Student: The target is a DUF2694 domain-containing protein from Mycobacteriaceae, with this sequence: MTSNDNLPLSEQAFLARTPDDAVLVRNAVKGHILGVQLEPKAMLDTMYELSQRIVACADVAYLQGQVALREQMEDAKLDPVCYADFPTQRDLAAARDRLRNL

The starting nanobody, numbered sequentially along its chain, is: QVQLVESGGGMVQPGGSLRLSCAASGFNIRRYEISWVRRAPGKGPEWVSYIEAFDPSTDYADSVKGRFTISRDNAKNTLYLQMNSLKPEDTALYYCARDALDLRPRNYDIWGQGTQVTVSS

The predicted pose of the binder on its target:
């Protein structure tokens, strides 16, 4: 019973990483963190710098899931009021820019 | 059924260009980080380029920067690799690969069959 089918969005993970691959964060679509991986070079940061990079990665991973939900509702032709408050691709792009500048 | 199928390989002379395609089915290519990986004769796999999920952000191996361009057409669910200024060293079997989205860097769960690129005089 092995399946190669796509996971439903509710079961998909969303990953973000720093440009140097030092910090990786994996989120569920509902927003909770599924895991964090720190590569050895991440330990060269101060604790403050590291915390900022982890939070920035988590923000990006979270926004990917929210944008995916928004797009799913748009593709299903739901009334725009159903997703008007969801983050947009612009919000995701801004979070990625912040991550890249840390 | 989740599948990646590469095409566009062939034989070219040094300095030539090729565009590889990677058609995805069974999943939304926009939602995944997808890479090009190549395997030269007698060598292990070498990462070439990737494109981020949702965003057009890209990165390249130093050996191909400035010559190769990765892109994605979400409407066609297809990934591309434009290869310019090809060198004999670029001769390899080229694969597209989907990131597993786990916490291991560049760990792939779906691979295509590959398309052969041969650069020779």
């Amino acid at each position: 019973m092995t399946s190669n089918d796509n996971l439903p969005l509710s079961e998909q993970a969303f990953l973000a990483r720093t440009p140097d691959d030092a910090v990786l964060v994996r989120n569920a679509v509902k927003g909770h963190i599924l895991g964090v991986q720190l590569e050895p070079k991440a330990m060269l940061d101060t604790m403050y710098e590291l915390s900022q990079r982890i939070v920035a990665c988590a923000d990006v991973a979270y926004l990917q899931g929210q944008v995916a939900l928004r797009e799913q509702m748009e593709d299903a032709k739901l009334d725009p009021v159903c997703y008007a408050d969801f983050p947009t691709q612009r919000d995701l792009a801004a979070a990625r820019d912040r991550l890249r500048n840390l | 059924q989740v599948q990646l199928v590469e095409s566009g390989g062939g034989m070219v002379q040094p300095g030539g260009s090729l565009r590889l395609s990677c058609a995805a089915s069974g999943f939304n290519i926009r939602r995944y980080e997808i890479s090009w990986v190549r395997r030269a004769p007698g060598k292990g796999p070498e990462w070439v380029s990737y494109i981020e999920a949702f965003d057009p952000s890209t990165d390249y191996a130093d050996s191909v920067k400035g010559r190769f361009t990765i892109s994605r057409d979400n409407a066609k669910n297809t990934l591309y690799l434009q290869m310019n200024s090809l060198k004999p060293e670029d001769t390899a079997l080229y694969y597209c690969a989907r990131d597993a989205l786990d916490l291991r860097p560049r760990n792939y769960d779906i691979w295509g069959q590959g398309t052969q690129v041969t650069v020779s005089s």

Tutor: Every structure and binding effect we discuss is predicted by computation, not measured in a laboratory.

Student: The binder's Glu33, in CDR1, forms a salt bridge with target Arg17. What does Glu33→Trp do?

Tutor: The candidate ranks far lower, so the starting design remains the parent, the best so far on which replacements are made. No reliable bound arrangement emerges. The large, rigid indole ring may be hard to accommodate here.

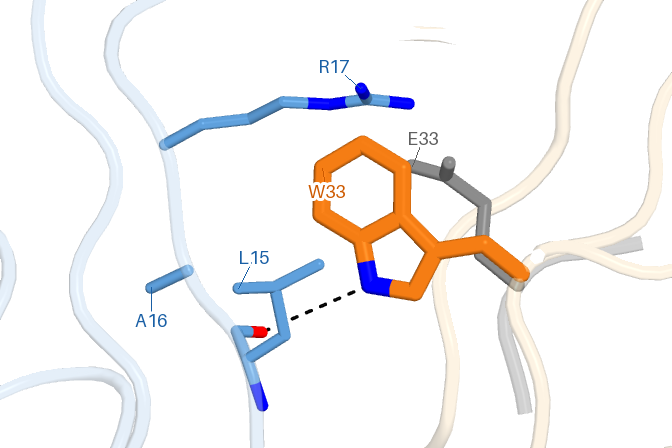
Glu33→Trp near target Leu15, Ala16 and Arg17, with the old side chain gray, the new one orange and target residues blue. Here and below, any dashes link polar atoms that lie close in one sampled model; a bond that most other predictions lack is treated as absent in the text.

Student: What about Glu33→Arg with Ser57→Ile? Glu33 pairs with target Arg17, and Ser57, in CDR2, hydrogen-bonds to target Arg100.

Tutor: Predicted binding is improved, and this becomes the parent. Arg33 lies against target Arg17 despite their like charges, and Ile57 rests on target Arg96. Elsewhere, binder Arg31 gains contact with target Phe14 and binder Asp55 hydrogen-bonds to target Gln89, while some polar links disappear, including binder Glu52's salt bridge to target Arg100. Isoleucine may suit arginine's hydrocarbon stem, but neither replacement can be credited alone. The acid at 33 looks dispensable, suggesting that tryptophan's problem is shape.

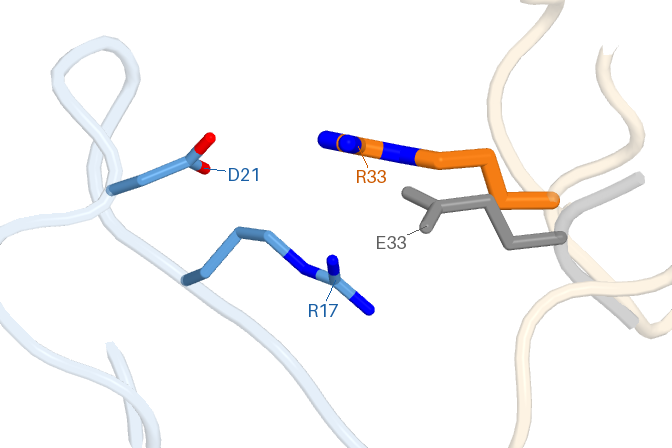
Glu33→Arg with target Arg17 and Asp21.

Student: In CDR3, Asp102 only grazes target Leu15, Leu24 and Arg26. How does Asp102→Gln fare?

Tutor: It is strongly disfavored by the calculation, which cannot place the binder with confidence. Those light contacts don't explain it. Perhaps aspartate's charge or short reach helps position the loop.

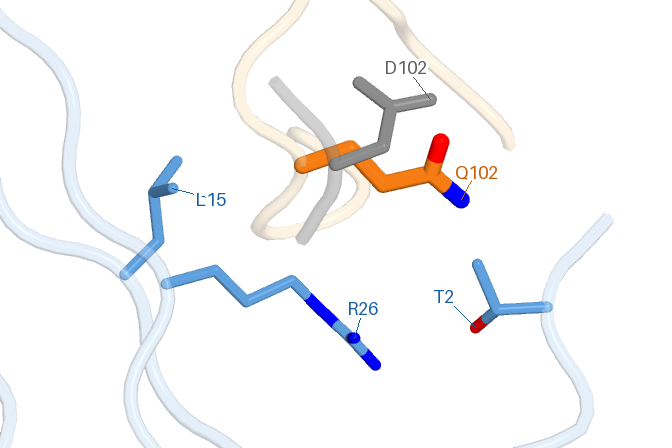
Asp102→Gln laid onto the parent's pose, with target Thr2, Leu15 and Arg26.

Student: Binder Arg30 makes a salt bridge to target Glu71 and a hydrogen bond to target Gln89. Binder Glu52 lies along target Arg96 and pairs with its charge. What follows from Arg30→Val and Glu52→Gly?

Tutor: Predicted affinity is much lower, and the complex becomes uncertain. Neither new residue can form a salt bridge, and glycine may also loosen CDR2. Their shares of the loss can't be separated.

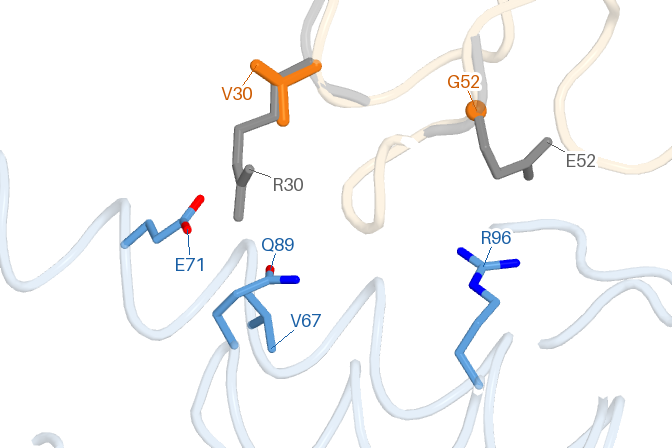
Arg30→Val and Glu52→Gly overlaid on the parent's pose, with target Val67, Glu71, Gln89 and Arg96.

Student: Leu103 in CDR3 nestles against the target's strands, at Leu24, Val25, Arg26, Gly35, Val36 and Gln37. What happens with Leu103→Phe?

Tutor: The modelled interaction gets much weaker, with no dependable binding geometry. Both residues are hydrophobic, so the likely issue is fit: a broad, flat ring may not settle where a branched leucine does.

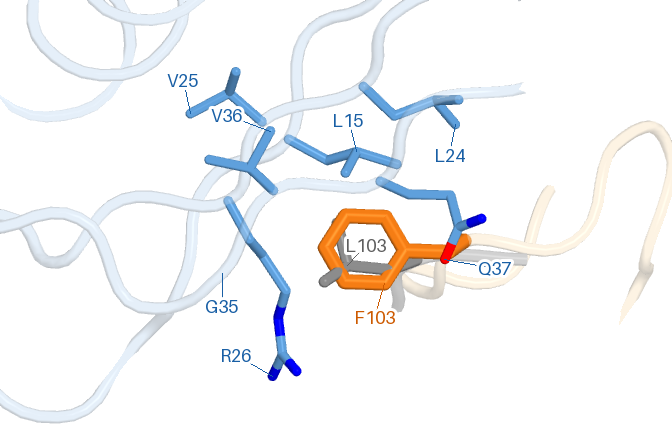
Leu103→Phe among target Leu15, Leu24, Val25, Arg26, Gly35, Val36 and Gln37.

Student: And Ile34→Met with Ala53→Ser? Ile34 has no consistent contact with the target, while Ala53 makes a backbone hydrogen bond with target Arg96.

Tutor: Predicted binding is essentially unchanged, and neither replacement is kept. Met34 also lacks a steady partner. Ser53 retains the backbone bond and adds hydrogen bonds to target Gln64 and Arg96. These may only repay the cost of taking the hydroxyl out of water.

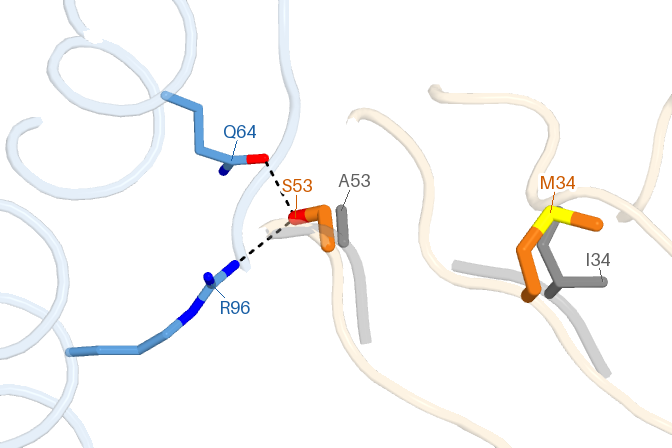
Ala53→Ser and Ile34→Met, with target Gln64 and Arg96.

Student: Asp99 in CDR3 forms a salt bridge with target Arg17. How does Asp99→Tyr compare?

Tutor: It ranks higher and becomes the parent. Tyr99 only brushes target Arg17, and the salt bridge is gone, so the contacts don't account for the gain. That charge pair is apparently not required in this setting.

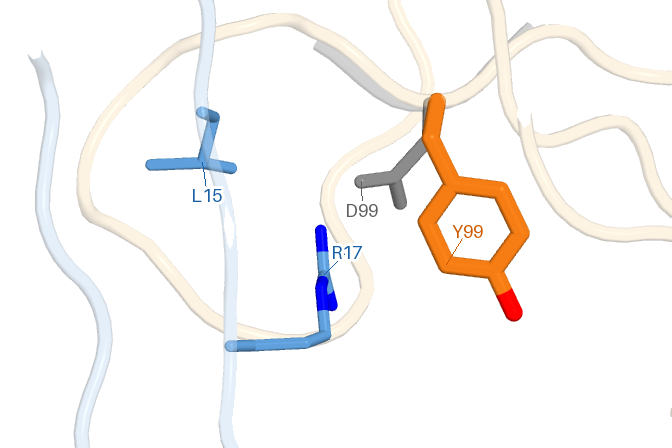
Asp99→Tyr beside target Leu15 and Arg17.

Student: Suppose Ala53→Pro is combined with Asp102→Gln. Ala53 has its backbone bond to target Arg96, and Asp102 still skims target Leu15, Leu24 and Arg26.

Tutor: Predicted binding is sharply reduced, and no convincing complex forms. Gln102 does the same by itself in the earlier parent, making it a suspect, though this pair doesn't reveal proline's part.

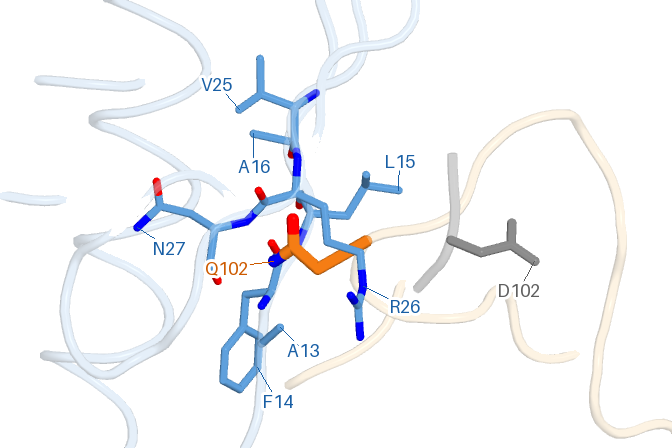
Asp102→Gln laid onto the parent's pose, with target residues including Phe14, Leu15, Val25 and Arg26.

Student: Then what does Ala53→Pro do alone, at that backbone contact with target Arg96?

Tutor: This candidate ranks lower, though less drastically than the pair. The backbone hydrogen bond survives, but binder Glu52 loses its packing against target Arg96, as does the framework's Val2 against target Asp5. Proline's constrained ring may shift CDR2 and alter how the binder sits.

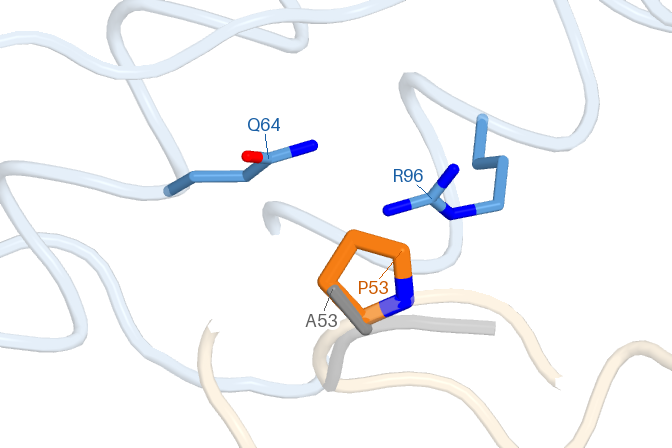
Ala53→Pro with target Gln64 and Arg96.

Student: And Asp102→Gln alone in the Tyr99 parent, where the aspartate lightly touches target Leu15, Leu24 and Arg26?

Tutor: Predicted affinity is again far lower, with no trustworthy placement. The loss needs no proline and occurs with either Asp99 or Tyr99 in the binder. A residue can matter greatly while making little direct contact.

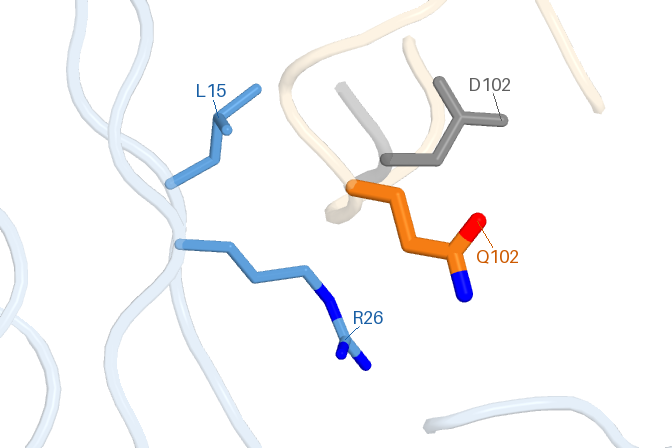
Asp102→Gln superimposed on the parent's pose, near target Leu15 and Arg26.

Student: Binder Tyr32 hydrogen-bonds to target Asp5, and binder Phe54 sits among target Phe14, Gln64, Val67, Ala68 and Leu92. What comes of Tyr32→Phe with Phe54→Trp?

Tutor: The calculation heavily disfavors the pair and leaves the binding mode unresolved. Phe32 lacks the hydrogen-bonding hydroxyl, and Trp54 may be too large for that mostly hydrophobic patch on the target's helices. Either could contribute.

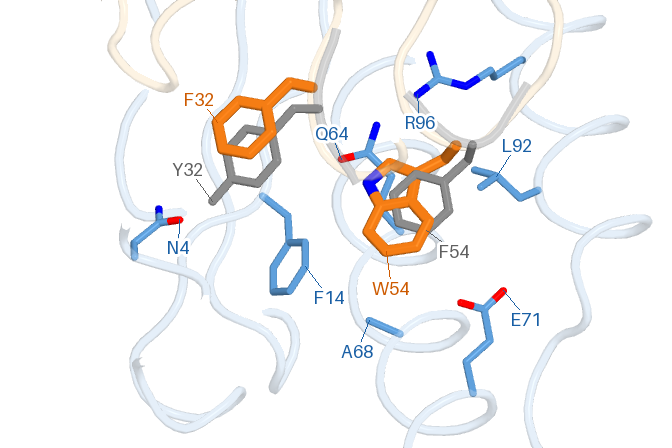
Phe54→Trp and Tyr32→Phe, with target residues including Phe14, Gln64, Ala68 and Leu92.

Student: How about Tyr32→Gln with Tyr99→Glu? Tyr32 has that bond to target Asp5, and Tyr99 makes glancing contact with target Arg17.

Tutor: The modelled interaction gets stronger, and both replacements carry forward. Gln32 has no lasting target contact, while Glu99 forms a salt bridge with target Arg17. Binder Asp102 now meets target Thr2 and binder Pro105 meets target Asp21, although binder Arg31 leaves target Leu9. Glutamate's longer reach than aspartate may allow charge pairing with a better-seated CDR3, but its effect isn't isolated. The bond from position 32 appears expendable, which points suspicion at Trp54 in the previous candidate.

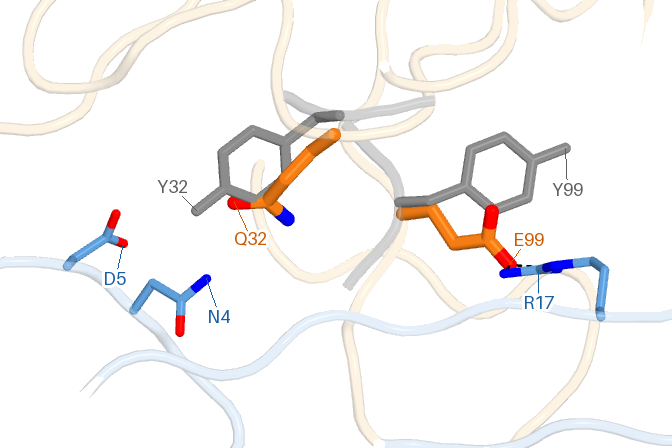
Tyr32→Gln and Tyr99→Glu, with target Asn4, Asp5 and Arg17.

Student: Ala100 in CDR3 just reaches target Leu15. What is the effect of Ala100→Val?

Tutor: It ranks far lower than the new parent. Val100 touches target Leu15 just as lightly, but binder Asp102 loses target Thr2, and binder Pro105 loses target Asp21 and Glu39. Branching close to the backbone plausibly distorts the loop and displaces residues further along.

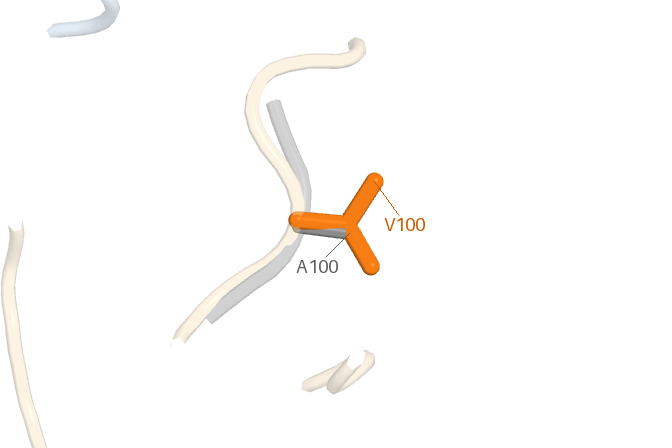
Ala100→Val, with no target residue near enough to be drawn.

Student: Gly26 in CDR1 has only a faint contact with target Asp5. What does Gly26→Ile give?

Tutor: Predicted affinity is about the same, so the parent keeps glycine. Ile26 finds no regular partner on the target. This position seems peripheral, leaving the added hydrophobic surface little to cover.

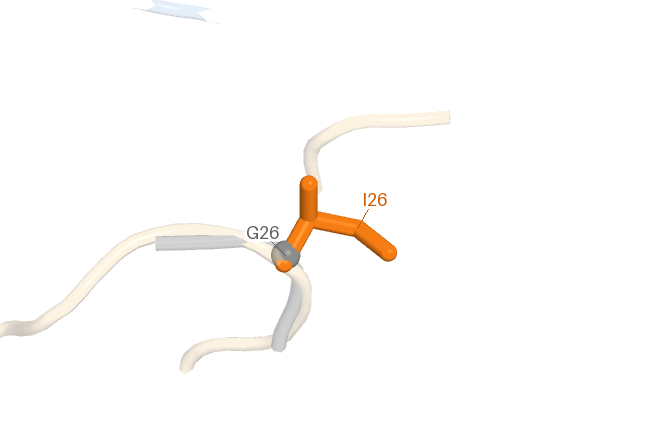
Gly26→Ile, with no target residue within drawing range.

Student: Consider Glu99→Asp with Leu103→Val. Glu99 pairs with target Arg17, and Leu103 covers target Leu15, Leu24, Val25, Arg26, Gly35 and Gln37.

Tutor: Predicted binding is greatly reduced, without a well-defined complex. Each side chain keeps its character but loses a carbon. Earlier parents dock with Asp99, so I suspect valine is too short to fill the site on the strands, though the replacements aren't separated here.

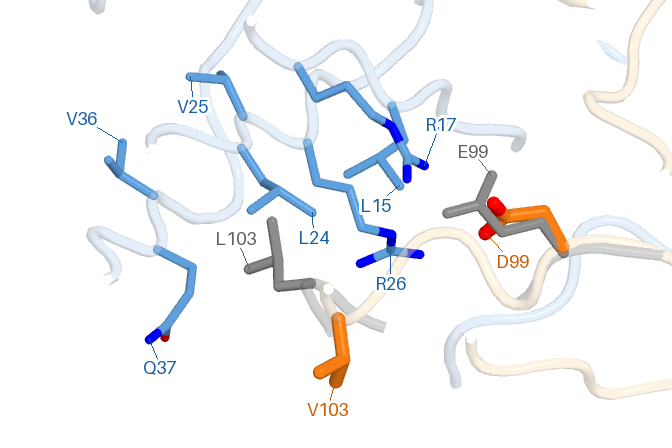
Leu103→Val and Glu99→Asp laid onto the parent's pose, with target residues including Arg17, Leu24, Arg26 and Gln37.

Student: What about Ile57→Asp with Leu103→Gln? Ile57 leans on target Arg96 and Arg100, and Leu103 occupies that same site on the strands.

Tutor: This candidate ranks much lower, and its position on the target is uncertain. Aspartate could in principle pair with the arginines, but it gives up isoleucine's nonpolar surface. Glutamine puts a polar amide where leucine fits snugly, which is probably costly. Neither can be blamed alone.

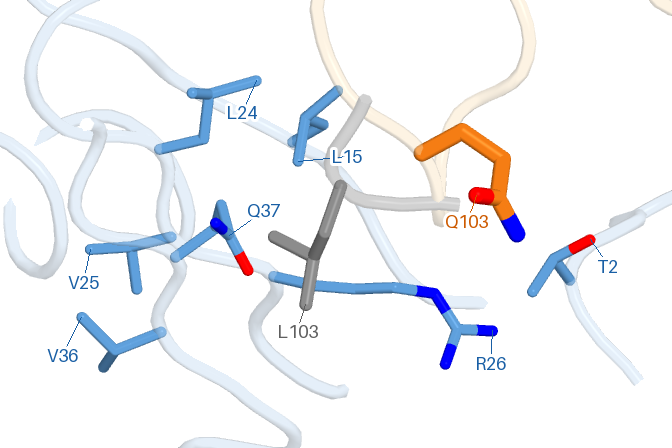
Leu103→Gln overlaid on the parent's pose, with target residues including Leu15, Leu24, Arg26 and Gln37.

Student: Arg106 in CDR3 makes a salt bridge with target Asp21. How does Arg106→Gly turn out?

Tutor: The modelled interaction gets far weaker, and no credible arrangement remains. Glycine removes the charge pair and frees the backbone, so the loop may lose both a tether and some stiffness.

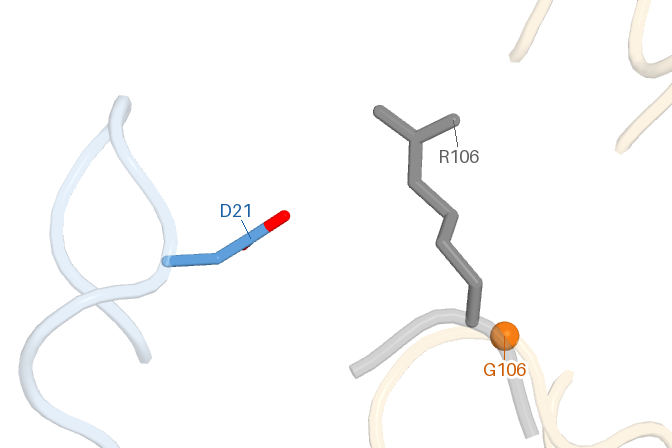
Arg106→Gly with target Asp21.

Student: Binder Arg30 lies against target Glu71 in a salt bridge and hydrogen-bonds to target Gln89, while binder Ile57 rests on target Arg96 and Arg100. What do Arg30→Ser and Ile57→Ser do?

Tutor: Predicted affinity is lower, and the parent stands. Ser30 makes no stable target contact, while Ser57 hydrogen-bonds to target Arg100. Binder Phe54 gains a backbone bond to target Gln89, and binder Asp55 a salt bridge to target Arg100. However, binder Arg31, Glu52 and Phe54 lose packing against target Phe14, Arg96 and Val67, respectively. The new polar links apparently don't make up for the looser fit and the missing Arg30 contacts.

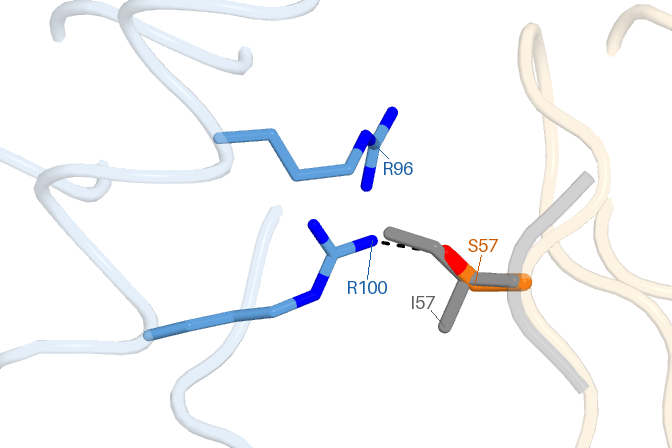
Ile57→Ser with target Arg96 and Arg100.

Student: Which design ranks highest overall?

Tutor: The one carrying Tyr32→Gln, Glu33→Arg, Ser57→Ile and Asp99→Glu, the last reached through tyrosine. It ranks far higher than the start, and its interface is predicted with confidence. Its sequence is: QVQLVESGGGMVQPGGSLRLSCAASGFNIRRQRISWVRRAPGKGPEWVSYIEAFDPITDYADSVKGRFTISRDNAKNTLYLQMNSLKPEDTALYYCAREALDLRPRNYDIWGQGTQVTVSS

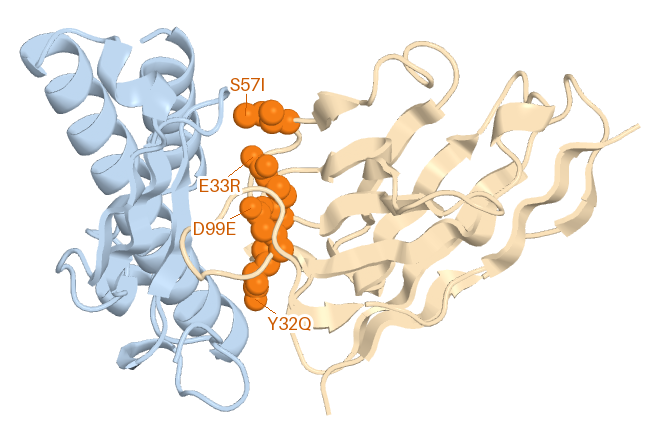
The whole final complex, with the target pale blue, the binder pale orange and side chains that differ from the start as orange spheres.

Student: So what does this target want from a binder?

Tutor: The predictions favor closely fitted hydrophobic anchors: an aliphatic Leu103 on the target's strands, and an aromatic Phe54 against its helices and its Phe14. Around these they favor complementary charges, with binder Arg30 and Arg31 facing target Glu71, binder Glu52 and Asp55 facing target Arg96, and binder Arg98 and Arg106 facing target Asp5 and Asp21, respectively. Nonpolar Ile57, on the target's arginines, is favored together with Arg33, and Glu99, pairing with target Arg17, together with Gln32. In CDR3, a small Ala100 and an acidic Asp102 are preferred despite their sparse contacts.

The calculation disfavors tryptophan at binder position 33, proline at 53, valine at 100, glutamine at 102, phenylalanine at 103 and glycine at 106. Paired replacements also caution against enlarging Phe54, making Leu103 shorter or polar, and stripping the charges at 30 and 52. Extra hydrogen bonds or salt bridges don't reliably raise predicted affinity, so weigh them against any loss of packing or change in loop shape.